# Shaping a nanobody against cofilin

## The starting interface

The starting design is a 123-residue nanobody set against a cofilin from the fungal family Gigasporaceae.

Target sequence: MYKYILYKFSDDKTHFIIDKAVETTASDENDGTNYKKSYEKFYAEITIKKVPYFAVYDFDYEKLGEGHRKKIIFISWIPANADILNKFLSAASKQILVTKLDVSFQIQGIEAKDIVFETVLDKVRKLK

Starting nanobody: QVQLQESGGGLVQAGSSLRLACAATGSTSTFDFMGWYRQAPGKQRGMVAIISSRGLTTYADSVKGRFTISRDNAKNTVYLQMNSLKPEDTATYYCHAWNPGLSGYLDDDENYWGQGTQVTVSS

Here is the predicted structure of the unmutated complex.
Amino acid sequence: MYKYILYKFSDDKTHFIIDKAVETTASDENDGTNYKKSYEKFYAEITIKKVPYFAVYDFDYEKLGEGHRKKIIFISWIPANADILNKFLSAASKQILVTKLDVSFQIQGIEAKDIVFETVLDKVRKLK
Amino acid sequence: QVQLQESGGGLVQAGSSLRLACAATGSTSTFDFMGWYRQAPGKQRGMVAIISSRGLTTYADSVKGRFTISRDNAKNTVYLQMNSLKPEDTATYYCHAWNPGLSGYLDDDENYWGQGTQVTVSS
């Protein structure tokens, strides 16, 4: 099982490719300390990308008073300094990829603060 | 068997207009994207304009304000209205239609190019 998968456009921008797929480890799911550590490895990797990327991430969190929860999330990273064509195609294709992957929960990042662990955690905890 | 057929190219004077059309035959579904690219001799093929199935558009800076892309989803046809043509617009214009797929899985990406139509703009 994968912890996360990174996608990007092919160089000719005609299709999506898998750039990286990372397998889940036992420590990824151990406790709340490890949940943040695992996410921050992913976060550090995606936020240095200078072109748009998409990710499907298996997000582990603690729901206060209810214990461990998991949520599959779709993260789009469309950095503000990416070129205009890349930003257009990525924005227009985001929903296409979301539909193909059947993931309902989406978060977009144009700068690193948009997708820090605490921001994602707050959004996921508001789900019923 | 999907085929893209361009039409509307030709030789025109600078300042004139042309309208290109590209019909996709052999497909029963709407393409996510359709667009026009162009290639002059000795140059790489470059994007001119792209339109999504929902009508979102983008243009190369060199044609912005002069060219307009549109599409008719019922006819699986994309159009390029080219106004105020300049000698620099001389190129072979290619139609492109595609549905982005996900490489490495059983998803079916579709990616088709037309044979090209020549546009020549004399001074």

Every structure and change in binding described here is predicted; none is measured. Numbering runs sequentially along each chain, without an antibody scheme.

The nanobody's CDR1 and CDR2 loops lie on a helical patch, with Ile50, Leu56 and Thr58 gathered around target Phe88. CDR3 follows a target strand, where binder Gly101 and Ser103 form backbone hydrogen bonds with target Phe16.

Each mutant carries one or two nanobody swaps and is compared with the reference, the best design so far.

## CDR3 and the edge of CDR2

What happens on swapping tyrosine 105 to arginine and asparagine 111 to aspartate? The pair is predicted to be damaging. In the reference, Tyr105 grazes target Ile18 and Asn111 rests against target Thr14. The mutant cannot be placed reliably, so its contacts are unknown, and neither new charge can be blamed alone.

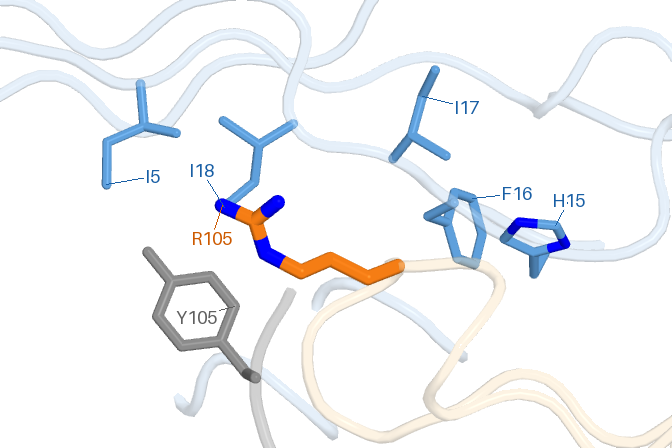
Tyrosine 105 to arginine is laid onto the earlier pose near target Ile17 and Ile18, with the old side chain gray, the new one orange and target residues blue. Throughout, dashed lines are the polar contacts of just the one model drawn; the discussion ignores those that don't recur across predictions.

How does tyrosine 105 to glutamate fare alone? It is predicted to be tolerated, and the reference stays. Glutamate makes no lasting contact, but the ring it replaces only brushes target Ile18, so there is probably little to lose.

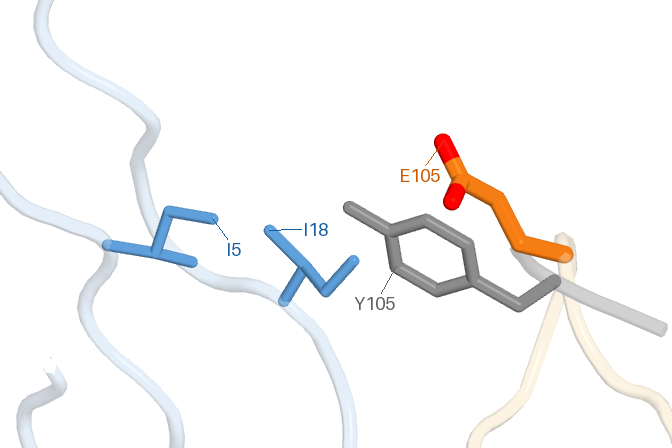
Tyrosine 105 to glutamate is shown near target Ile5 and Ile18.

Does arginine 54 to asparagine matter? Affinity is expected to stay about the same, and the swap is not kept. Neither side chain steadily engages the target, which suggests that this CDR2 charge contributes little.

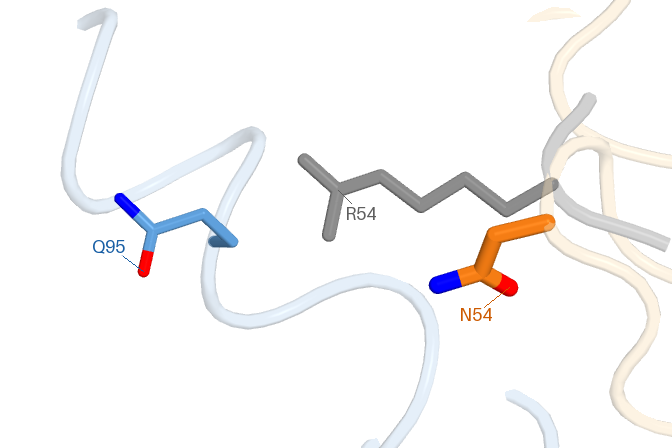
Arginine 54 to asparagine is shown with target Gln95.

What follows from proline 100 to tyrosine? This swap is expected to reduce affinity. Pro100 sits against target Phe16, whereas the mutant has no dependable pose. A large aromatic ring may not fit this part of CDR3.

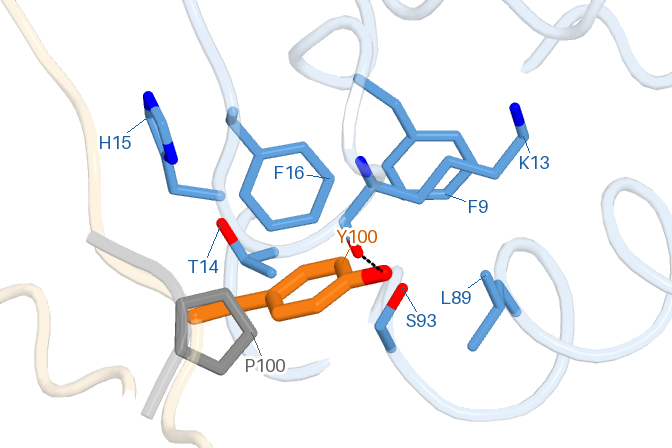
Proline 100 to tyrosine is shown among target Phe9, Phe16, Leu89 and Ser93.

And histidine 96 to proline? It is predicted to be damaging. His96 only skims target Thr14, and the mutant's placement is uncertain, so contacts explain little. Proline lacks a backbone amide hydrogen and may distort the base of CDR3.

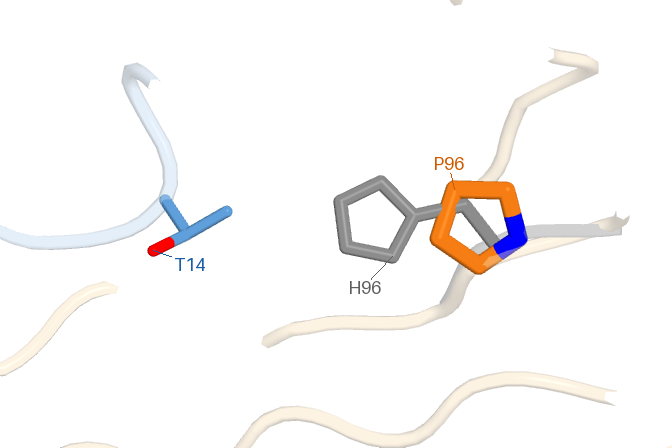
Histidine 96 to proline is shown beside target Thr14.

## The helical patch and the strand

What does threonine 58 to leucine do? It is predicted to be advantageous, and this mutant becomes the reference. Threonine touches target Phe88, while leucine reaches both Phe88 and Leu85. A longer, nonpolar side chain plausibly suits this greasy surface. Elsewhere, binder Met47 leaves target Leu85, and binder Leu106 meets target Lys100.

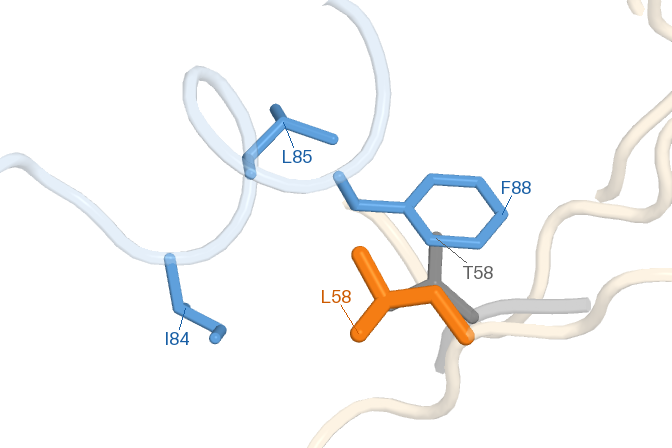
Threonine 58 to leucine is shown with target Ile84, Leu85 and Phe88.

How does serine 103 to aspartate compare? Reduced affinity is expected. Aspartate keeps serine's contact with target His15 and its backbone bond to target Phe16, and adds target Ile17, so the contacts do not explain the decline. Holding a charge beside a hydrophobic side chain may be costly.

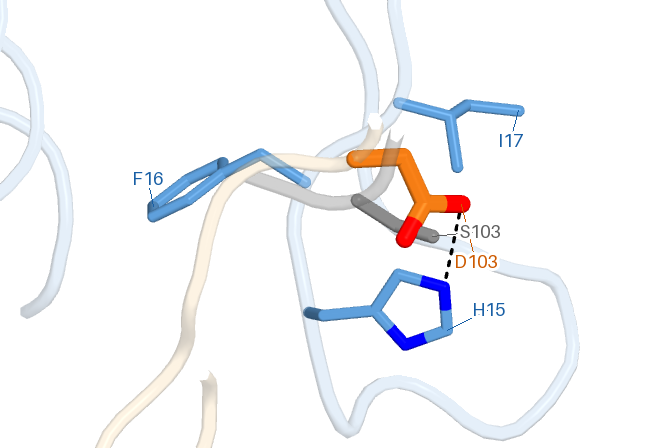
Serine 103 to aspartate is shown along target His15, Phe16 and Ile17.

What comes of isoleucine 50 to leucine? The swap is predicted to be severely damaging. Ile50 presses against target Phe88, but the mutant yields no trustworthy pose. Since both side chains are hydrophobic and equal in size, the position of the branch probably matters.

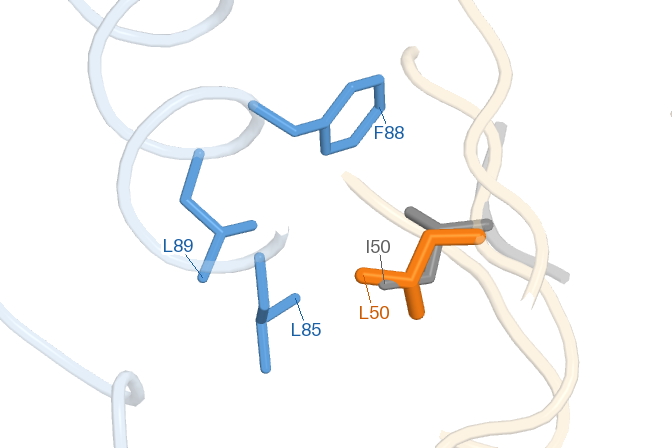
Isoleucine 50 to leucine is shown with target Leu85, Phe88 and Leu89.

## The middle of CDR3

What if glycine 101 to tyrosine accompanies serine 103 to histidine? Together they are expected to reduce affinity. Both positions keep their backbone bonds to target Phe16, while Tyr101 adds target His15 and His103 adds target Ile17. Other contacts appear too, but binder Trp98 loses target Thr14, and target Lys100 loses both binder Leu106 and a salt bridge with binder Asp108. The added bulk may shift the loop, though neither swap is isolated.

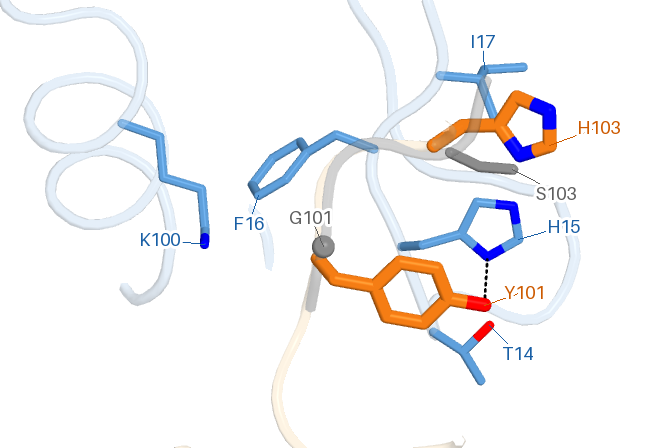
Glycine 101 to tyrosine and serine 103 to histidine are shown near target His15, Phe16 and Ile17.

Where does proline 100 to isoleucine lead? It is predicted to be tolerated, leaving the reference unchanged. Isoleucine keeps target Phe16 and trades target Phe9 for Ser93. Binder Gly101 gains a backbone bond to target Thr14, while the salt bridge to target Lys100 disappears. These changes may cancel, and a compact hydrophobic residue seems to fit where tyrosine does not.

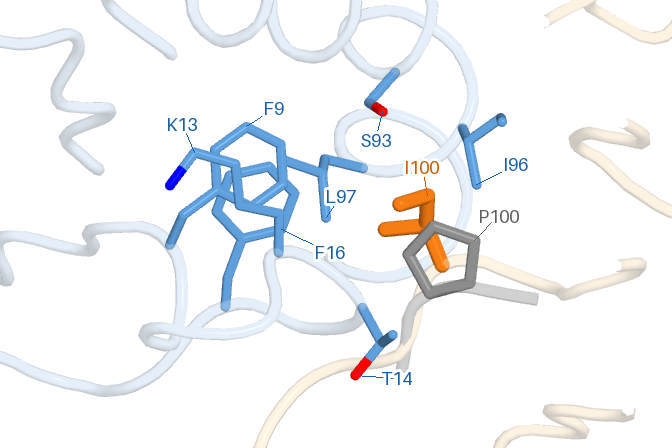
Proline 100 to isoleucine is shown among target Phe9, Phe16 and Ser93.

What about leucine 102 to isoleucine? This swap is expected to enhance affinity and is carried forward. Both residues touch target Tyr7 and Phe16, but isoleucine exchanges target Ile17 for Leu97, Lys100 and Leu101. Its shape appears better suited to bridging strand and helix. Binder Tyr105 also gains target Leu101, although binder Phe33 loses target Ser93.

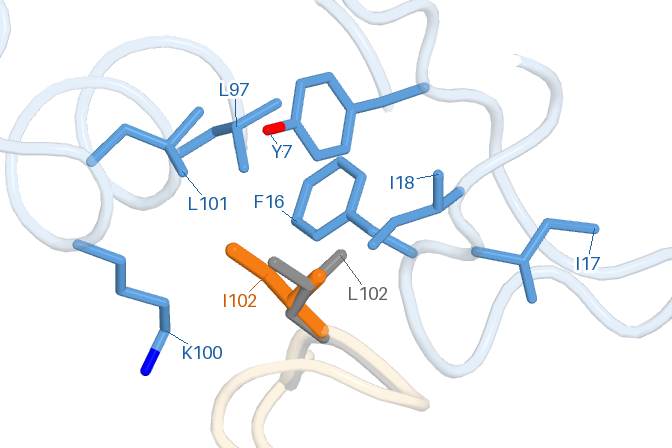
Leucine 102 to isoleucine is shown with target Tyr7, Phe16, Leu97 and Leu101.

How do serine 29 to isoleucine and glycine 101 to valine fare together? A large reduction in affinity is expected. Position 29 has no stable contact either way, and Val101 retains the backbone bond to target Phe16. Binder Ser103 gains target Ile17, but binder Ile102, Tyr105 and Leu106 lose target Phe16, Leu101 and Lys100, respectively. Valine may strain a loop that needs glycine's flexibility, although the CDR1 swap could contribute.

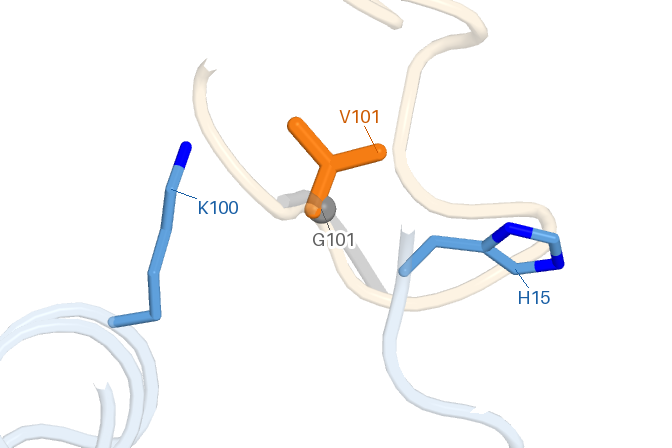
Glycine 101 to valine is shown near target His15 and Lys100.

## Along the target's helical surface

What results from aspartate 32 to leucine with leucine 56 to tryptophan? The pair is predicted to be advantageous and joins the reference. Leu32 keeps aspartate's contact with target Ile96 and adds target Ser93; Trp56 keeps target Phe88 and adds target Ala92. Binder Phe33 gains target Phe88, while binder Ile102 loses target Phe16. Broader nonpolar coverage of the helix is a plausible reason, but neither swap can take the credit alone.

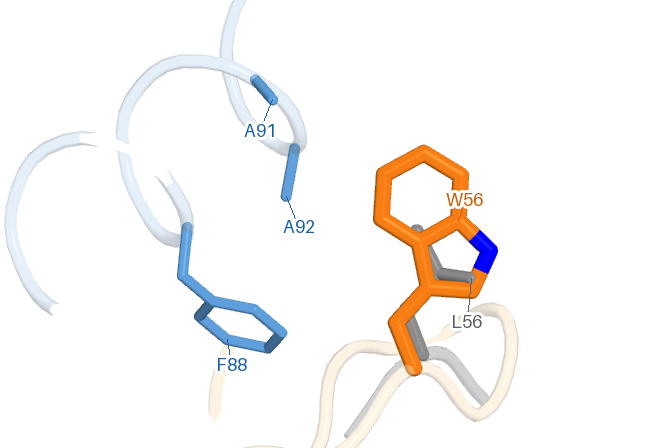
Leucine 56 to tryptophan is shown with target Phe88, Ala91 and Ala92.

What does tyrosine 105 to glutamate do in this reference? Here it is predicted to be damaging. Tyr105 now lies against target Leu101, whereas glutamate merely grazes target Tyr7 and Ile18. The same swap is tolerated in the starting design, probably because the ring has no such packing to lose there.

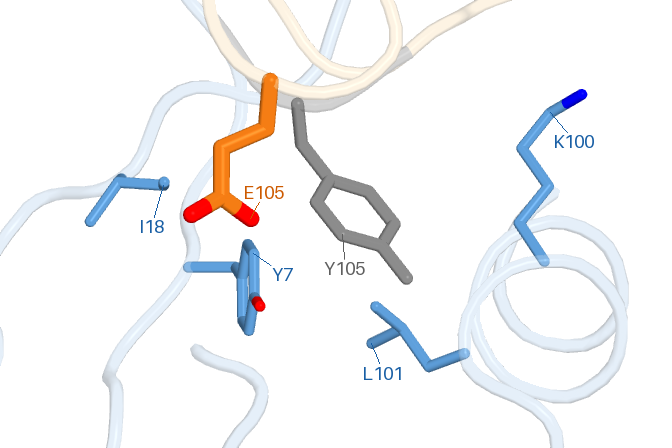
Tyrosine 105 to glutamate is shown near target Tyr7, Ile18 and Leu101.

How does tryptophan 56 to arginine with glutamate 110 to histidine compare? The combination is expected to reduce affinity. Arg56 holds target Phe88 but loses target Ala92, and position 110 has no steady partner before or after. Binder Pro100 and Ser103 gain contacts, while binder Leu106 leaves target Lys100. Replacing a broad ring with a charge on a nonpolar patch is the likelier cause, though it is not isolated.

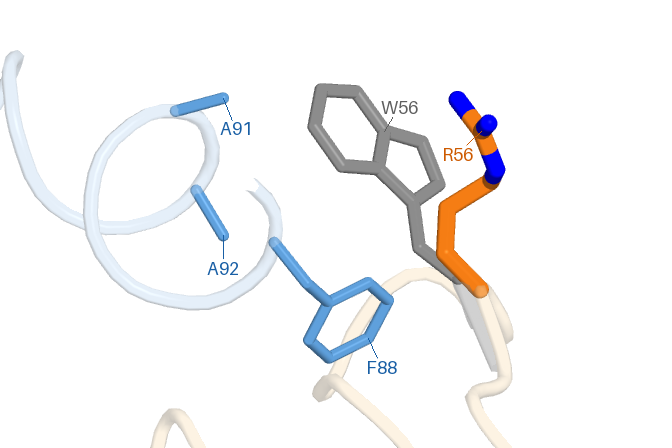
Tryptophan 56 to arginine is shown with target Phe88, Ala91 and Ala92.

## What this cofilin wants from a binder

The best design carries Leu32, Trp56, Leu58 and Ile102. It has a confidently modelled interface and is predicted to be far better than the start.

Final nanobody: QVQLQESGGGLVQAGSSLRLACAATGSTSTFLFMGWYRQAPGKQRGMVAIISSRGWTLYADSVKGRFTISRDNAKNTVYLQMNSLKPEDTATYYCHAWNPGISGYLDDDENYWGQGTQVTVSS

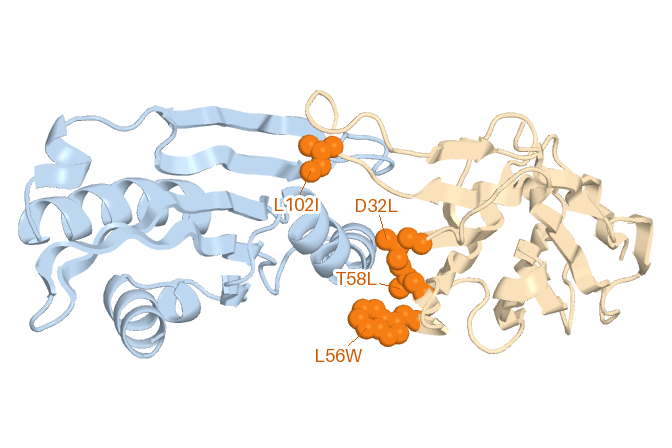
The final complex is shown with the target pale blue, the binder pale orange and the side chains that differ from the start as orange spheres.

The predictions favor hydrophobic coverage of the target helix from Ile84 to Ile96. Binder Phe33, Ile50, Trp56 and Leu58 surround target Phe88, and binder Leu32 extends the patch.

In CDR3, they favor small residues, Gly101 and Ser103, where the backbone pairs with target Phe16. Binder position 100 suits proline or isoleucine, Ile102 links strand to helix, and Tyr105 covers target Leu101. Binder Leu106 and Asp108 hold target Lys100 through packing and a salt bridge.

The predictions argue against leucine at binder position 50, proline at 96, tyrosine at 100, aspartate at 103, and glutamate at 105 once the ring there is engaged. Less certainly, because the evidence comes from paired swaps, they also disfavor enlarging Gly101 or placing arginine at 56.